Nanobody variants against an EthD domain-containing protein

The target is an EthD domain-containing protein from Mycosphaerellales: MPPPTYTLTILYPAGTTFNMPYYLSTHMPLAEKHWKPYGAQSWKVVQLPHDAPYCVQATVKWGSREEFLKALAGPEVEEIKGDVKNFSDREPIMLVGEVVGSSS

The starting nanobody, numbered sequentially along its chain: QVQLVESGGGLVQAGGSLRLSCAASGYLFLFYRFGWFRQAPGKEREGVAAMTGFLGKTLYADSVKGRFTISRDKGKNTVYLQMDSLKPEDTATYYCAAAQNASENEDEWHWGQGTQVTVSS

Structure prediction before any mutation:
């Protein structure tokens, strides 16, 4: 059986000084370029309401847990980490998990 | 569930060096903030060195700056504390601790069991 897909969820805390235009036009394409060979499939970014405990949520879908772990172990992640200072003054929270159900 | 196991403690002469290791469980190790803390008998636990999770920025207590170095082994679930130029006042039980990147709540830290460091003159 094929392995379950895997989701990376990225949350930036409320109060972050966050450059959404840069994130969408530069950072997410940079991450996609580096991670696509490792099985990253799609991403989406949600601007959360001002009174939420987080201000930005991003999700990245991966073909498998093993592919995701290889991406993190690769050298490309260092460029992605190094770019965070260009759009955020705070570190994100990262959550990961196996997809156990979906409508599509 | 993060589990932490310290090793590398021991007896060392003043001026010597010791390297502590903290083995962490789980593939999500890169996302956790790590810290080394110490507690001498009769004293409160104090922070010694810390490393942020995703970005890996380091912070040190003034008493250890220039002598201690926190690091993380890329590709392994291990965090280190290199302790150089040790002084008798560094004698303490040293603890490794970990928390998720954005957590500021001490109740959300995971703690190791501690390893004893004794520095003799």
């Amino acid at each position: 059986m094929p392995p379950p897909t895997y989701t990376l969820t990225i949350l930036y805390p409320a109060g972050t000084t966050f450059n959404m235009p840069y994130y969408l036009s530069t950072h997410m394409p940079l991450a996609e370029k580096h991670w696509k060979p490792y099985g990253a499939q799609s991403w989406k970014v949600v601007q959360l309401p001002h009174d939420a405990p987080y201000c930005v949520q991003a999700t990245v879908k991966w073909g498998s847990r093993e592919e995701f772990l290889k991406a993190l172990a690769g050298p490309e992640v260092e460029e992605i980490k190094g770019d965070v200072k260009n759009f955020s003054d705070r570190e994100p929270i990262m959550l990961v998990g196996e997809v156990v159900g979906s409508s599509s | 569930q993060v589990q932490l196991v310290e090793s590398g403690g021991g007896l060392v002469q003043a001026g010597g060096s010791l390297r502590l290791s903290c083995a962490a469980s789980g593939y999500l190790f890169l996302f956790y903030r790590f810290g080394w803390f110490r507690q001498a008998p009769g004293k409160e636990r104090e922070g010694v060195a810390a490393m942020t999770g995703f970005l890996g920025k380091t912070l040190y207590a003034d008493s250890v700056k220039g002598r201690f170095t926190i690091s993380r082994d890329k590709g392994k679930n291990t965090v280190y504390l290199q302790m150089d130029s040790l002084k008798p006042e560094d004698t303490a039980t040293y603890y490794c601790a970990a928390a998720q990147n954005a957590s500021e709540n001490e109740d959300e830290w995971h703690w190791g069991q501690g390893t004893q460091v004794t520095v003799s003159s």

Every structure and outcome here is a computed prediction, not a measurement.

1. Q: Do Tyr27Glu, Leu30Asp and Gly53His together make this nanobody a better binder? A: Yes, in the prediction they do. In CDR1, Tyr27 has no stable contact, whereas Glu27 forms a salt bridge with target Arg65 and rests against Leu69. Asp30 keeps leucine's contact with target Leu72 and pairs with Lys81. In CDR2, His53 hydrogen-bonds to the target's Pro92 backbone, where glycine only grazes Glu91. Matching the target's charges plausibly helps, though no edit can be credited alone. This variant becomes the working design.

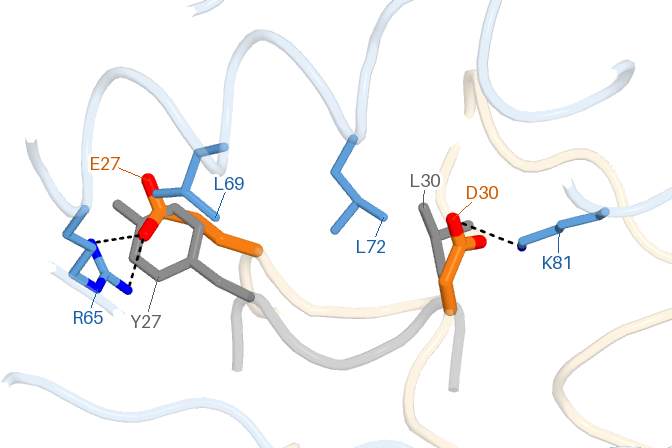
Leu30Asp and Tyr27Glu, with old side chains gray, new ones orange, and target Arg65, Leu69, Leu72 and Lys81 blue. Each close-up shows one of several predicted models, with close polar atoms joined by dashes; the text counts only contacts that most of the models share.

2. Q: Does Gln100His compromise binding? A: It doesn't; it is predicted to strengthen it. In CDR3, Gln100 makes no lasting contact, while histidine brushes Met94 and Leu95 on a target strand. So light a touch hardly explains the gain. His100 joins the working design.

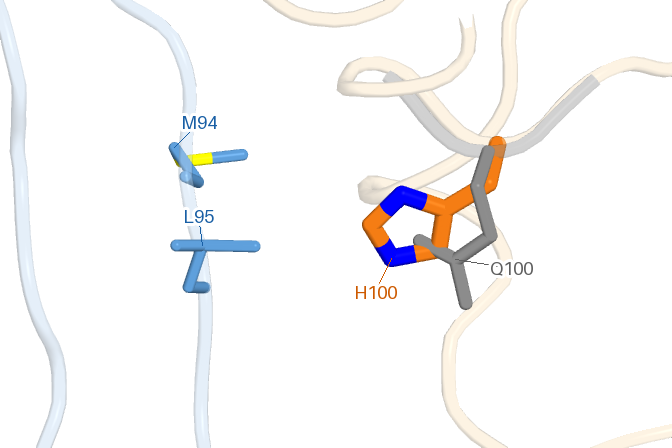
Gln100His beside target Met94 and Leu95.

3. Q: Can we order Leu28Ile, Phe31Trp and Ala102Arg together without worrying about losing binding? A: No, predicted binding drops sharply, with no reliable pose. In the working design, Leu28 meets target Val96, Ala102 skims Ile93 and Leu95, and Phe31 nestles among Leu8, Phe68, Leu72, Met94, Leu95 and Val96. Tryptophan may be too large for that hydrophobic patch, but any of the edits could be responsible. None is kept.

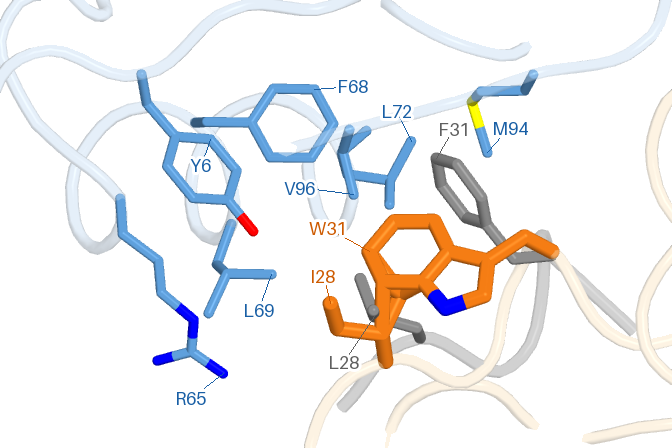
Phe31Trp and Leu28Ile near target Arg65, Phe68, Leu69, Leu72, Met94 and Val96.

4. Q: Should we worry that Thr52Ile might wreck binding? A: Yes, binding is predicted to worsen greatly, and the nanobody cannot be placed with confidence. Thr52, in CDR2, lies against target Glu91 and hydrogen-bonds to it. A larger, wholly nonpolar side chain may sit poorly beside that carboxylate. Thr52 stays.

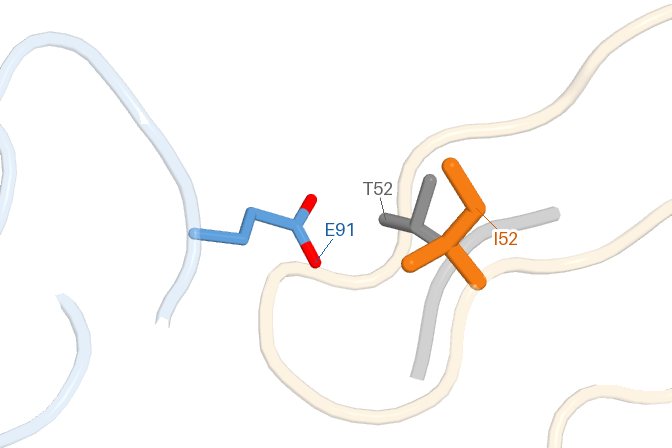
Thr52Ile beside target Glu91.

5. Q: Where does His53Lys belong: stronger binder, weaker binder or no change? A: A much weaker binder, by prediction, with no trustworthy pose. Lysine might seem a natural partner for target Glu91, but histidine hydrogen-bonds to the Pro92 backbone, and a long, flexible chain may not reproduce that fit. We keep His53.

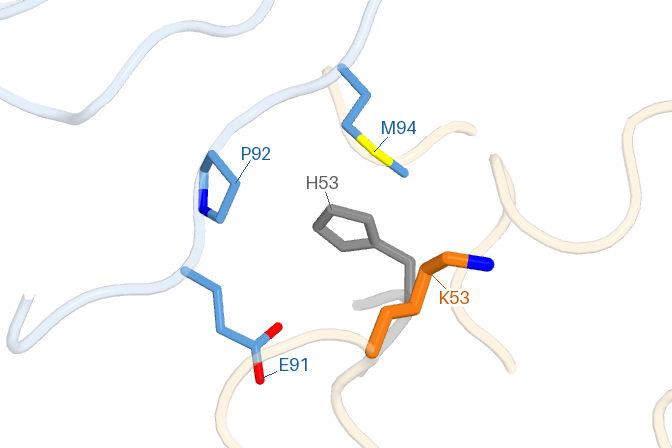
His53Lys, laid onto the earlier design's pose, with target Glu91, Pro92 and Met94.

6. Q: Does Thr52Asp make a better binder? A: No, it is predicted to be about the same. Aspartate trades the hydrogen bond to target Glu91 for a nearby like charge, and the nanobody's Leu55 loses its hold on Glu91 too. The contacts don't explain this tolerance. Taken with isoleucine, it suggests that being small and polar matters more here than that particular bond. The working design retains threonine.

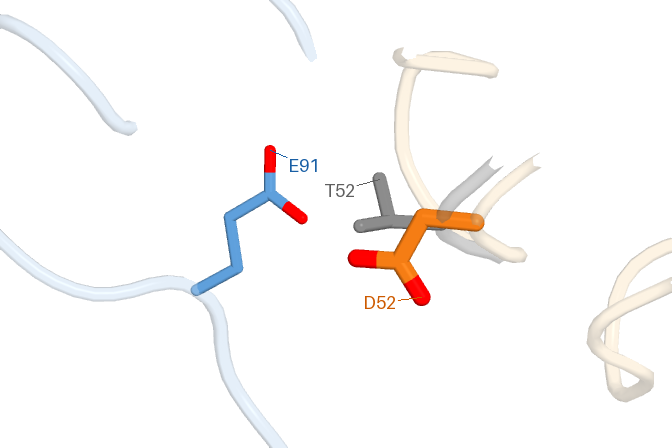
Thr52Asp next to target Glu91.

7. Q: Does Asn101Ser compromise binding? A: Yes, binding is compromised in the model. Asn101, in CDR3, hydrogen-bonds to the target's Met94 backbone and packs against that residue. Serine preserves the bond but leans on Ile93 instead, so the bond alone seems insufficient. Asn101 remains.

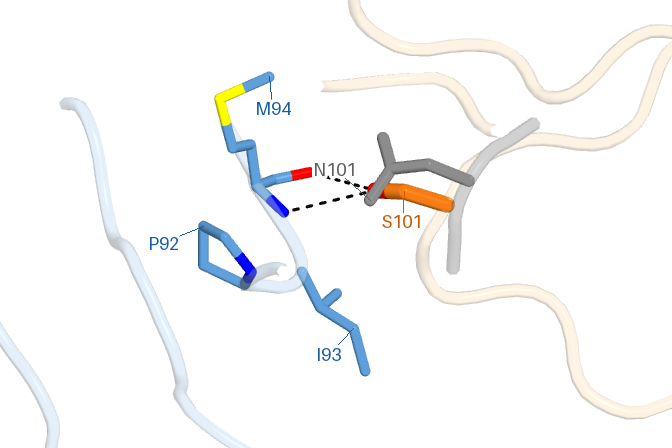
Asn101Ser alongside target Pro92, Ile93 and Met94.

8. Q: Can we order Phe31Met, Leu55Phe and Asn101Glu together without risking binding? A: No, binding is expected to fall steeply, and no dependable pose emerges. The edits remove the ring from the hydrophobic patch, enlarge the leucine touching target Lys81 and Glu91, and replace the amide bonded to Met94's backbone with a charge. We cannot apportion the blame, and the variant is dropped.

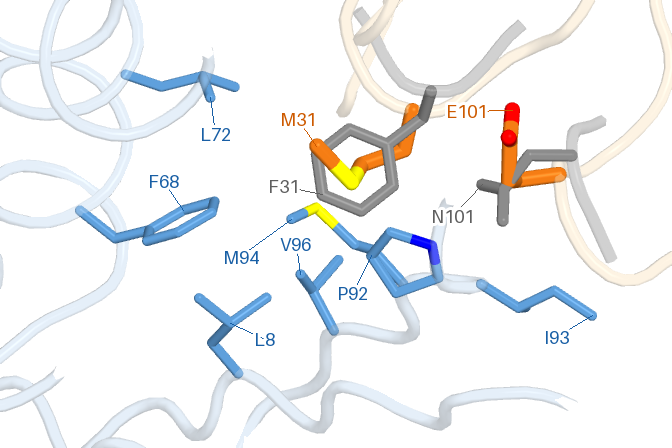
Phe31Met and Asn101Glu with target Leu8, Phe68, Leu72, Ile93, Met94 and Val96.

9. Q: Is there reason to fear that Leu55Phe alone might wreck binding? A: No, it is predicted to enhance it. This CDR2 residue keeps its packing and backbone hydrogen bond with target Glu91, and exchanges Lys81 for Val84 and Arg90. The nanobody's His53 also gains a hydrogen bond to Glu91. The broader ring probably covers this surface better. An edit from a failed combination can thus help by itself, and Phe55 enters the working design.

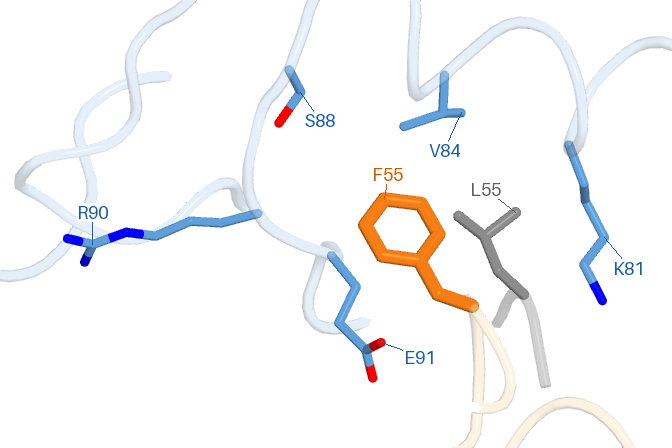
Leu55Phe among target Lys81, Val84, Ser88, Arg90 and Glu91.

10. Q: Which bin suits Leu28Ile, Asn101Gln and Glu104Leu together: stronger, weaker or unchanged? A: Weaker, as predicted by the model. Residue 28 moves from target Val96 to Leu69, while the nanobody's Glu27 loses both Leu69 and its Arg65 salt bridge. Gln101 still bonds to the Met94 backbone but packs against Ile93. Position 104, in CDR3, has no persistent contact either way. A shifted CDR1 may contribute, but the edits are not separated here. None carries forward.

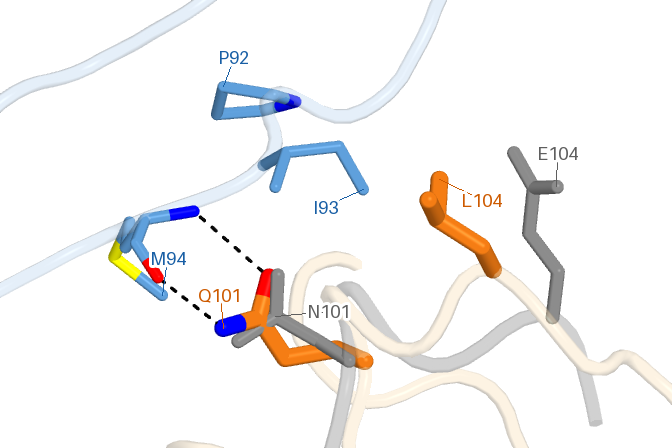
Asn101Gln and Glu104Leu, with target Pro92, Ile93 and Met94.

11. Q: Does Asn101Gln by itself make a better binder? A: No, a far worse one in the prediction. Glutamine keeps both contacts with target Met94 and adds Ile93. Elsewhere, the nanobody's Phe54 and Phe55 gain contacts, but Asp30 loses its salt bridge to target Lys81 and Glu27 leaves Leu69. The extra methylene may nudge the whole nanobody out of position. Since serine also does worse, asparagine's length seems to matter, and it stays.

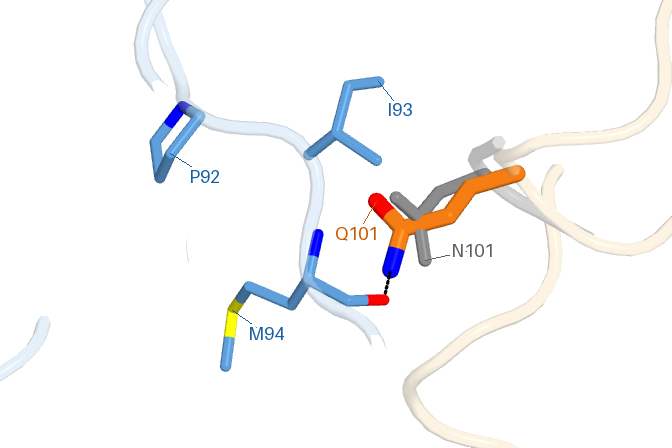
Asn101Gln against target Pro92, Ile93 and Met94.

12. Q: Does Ala99Lys compromise binding? A: No, predicted binding is intact. Neither side chain at this CDR3 position engages the target consistently, which may be why the added length and charge make little difference. With nothing gained, Ala99 is retained.

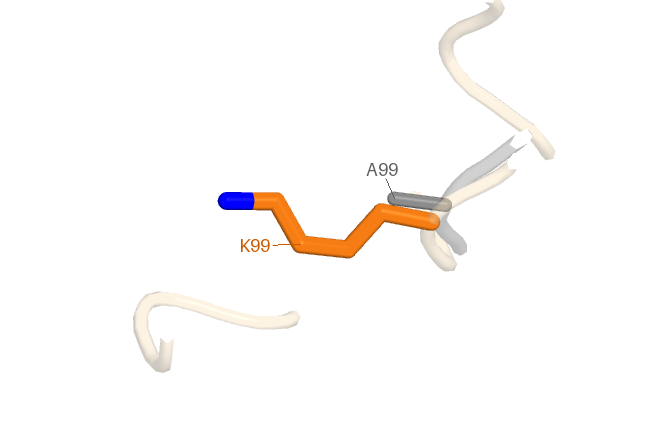
Ala99Lys, with no target residue close enough to draw.

13. Q: Can we order Phe31Leu, Phe55Leu and Asn101Ser together and count on keeping binding? A: No, a large drop is predicted. Leu31 reaches only target Met94 and Val96, leaving the rest of the patch. Leu55 gives up Val84 and Arg90, and Ser101 again shifts toward Ile93. Leu55 and Ser101 have each fared worse in single comparisons, so the smaller residue at 31 need not be the whole cause. The working design stands.

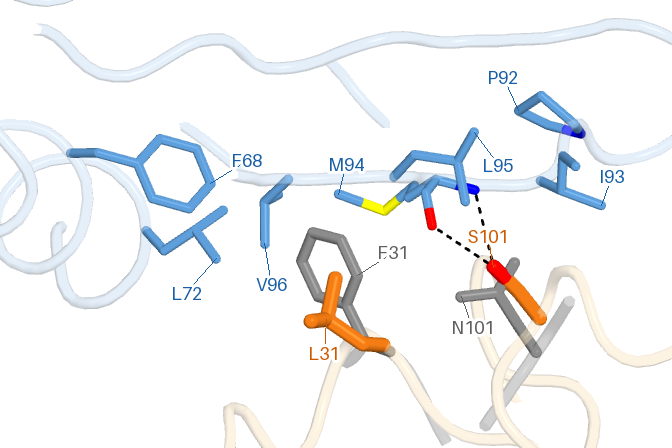
Phe31Leu and Asn101Ser near target Phe68, Leu72, Ile93, Met94, Leu95 and Val96.

14. Q: Should we worry about combining Asp30Asn, Phe31Thr and Gly56Pro? A: Yes, predicted binding worsens severely, with no convincing pose. Asparagine lacks the charge that pairs with target Lys81, and threonine offers the hydrophobic patch little surface. Proline could constrain CDR2 where glycine just grazes target Glu91. Each is a plausible cause, and all are set aside.

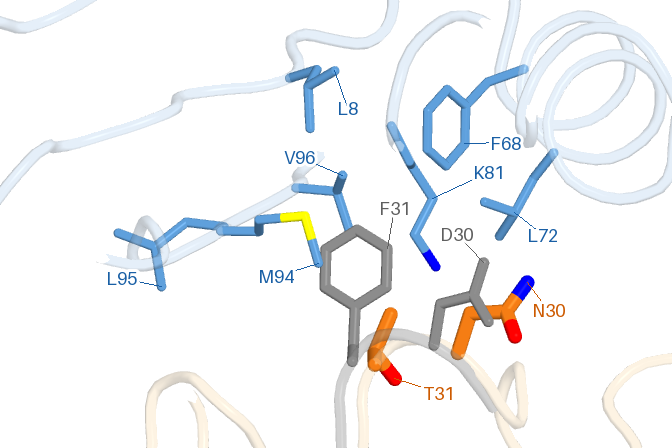
Phe31Thr and Asp30Asn, laid onto the earlier design's pose, with target Leu8, Phe68, Leu72, Lys81, Met94 and Val96.

15. Q: How do we sort Glu104Leu alone: stronger binder, weaker binder or no change? A: A much weaker predicted binder. Neither residue holds a contact with the target, so the interface offers no explanation; an effect on CDR3's shape is only a guess. This edit and Asn101Gln each cost more alone than the variant containing both with Leu28Ile, so effects don't simply add. Glu104 stays.

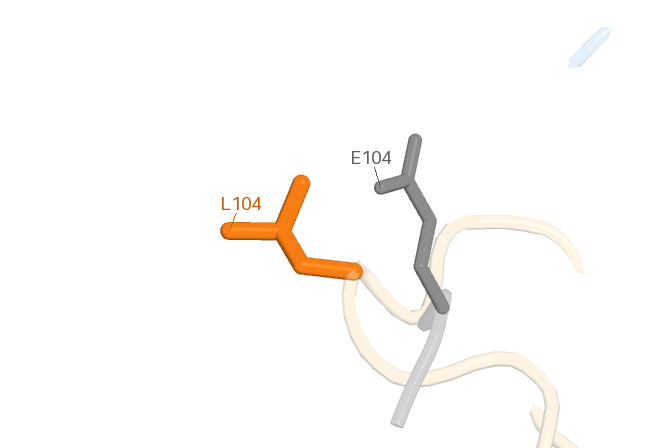
Glu104Leu, with no target residue near enough to be shown.

16. Q: Do Asp30Gln, Phe31Ile and Phe55Arg together make a better binder? A: No, they are predicted to make a far worse one. Gln30 touches target Leu72 and replaces the Lys81 salt bridge with a hydrogen bond. Ile31 reaches only Met94 and Val96. Arg55 gains Asp89 and a bond to the Ser88 backbone but loses Val84, while the nanobody's His53 loses its bond to Pro92. New polar contacts apparently cannot offset these losses, though no edit is isolated. The variant is not adopted.

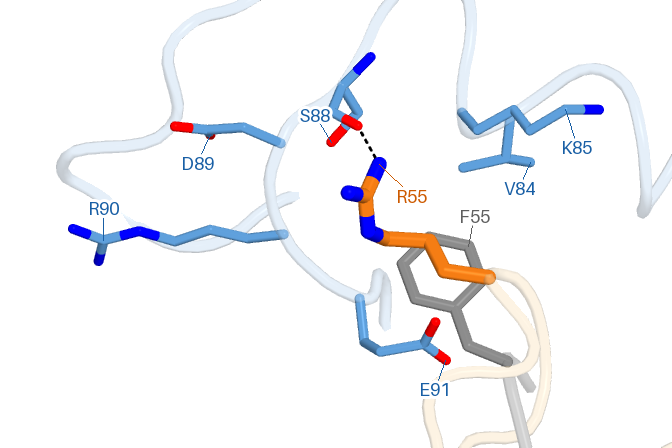
Phe55Arg with target Val84, Lys85, Ser88, Asp89, Arg90 and Glu91.

The best design overall carries Tyr27Glu, Leu30Asp, Gly53His, Leu55Phe and Gln100His. It is predicted to bind far better than the start, with moderate confidence in the modelled interface.

Its sequence: QVQLVESGGGLVQAGGSLRLSCAASGELFDFYRFGWFRQAPGKEREGVAAMTHFFGKTLYADSVKGRFTISRDKGKNTVYLQMDSLKPEDTATYYCAAAHNASENEDEWHWGQGTQVTVSS

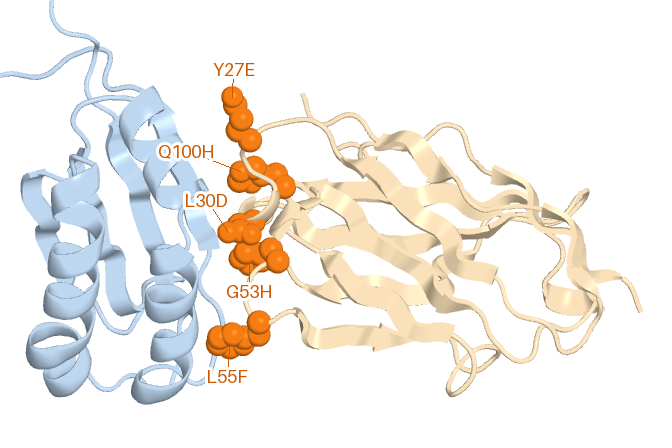
The final complex, with the target pale blue, the nanobody pale orange, and side chains differing from the start as orange spheres.

What does this target want from a binder? In CDR1, the predictions favor Phe31 on the hydrophobic patch around target Phe68, Leu72 and Met94, with Leu28 against Val96. Every variant replacing Phe31 fares far worse, though always with other edits. Acidic residues at 27 and 30 complement the target's Arg65 and Lys81.

In CDR2, they favor a small polar residue at 52, histidine at 53 bonding to target Glu91 and Pro92, and phenylalanine at 55 covering Val84 and Arg90. Phe54 packs alongside, but its replacement is untested. In CDR3, they favor histidine at 100 and asparagine at 101, beside target Met94.

They argue against isoleucine at 52, lysine at 53, shortening or lengthening Asn101, and leucine in place of Glu104, even though that position makes no steady contact.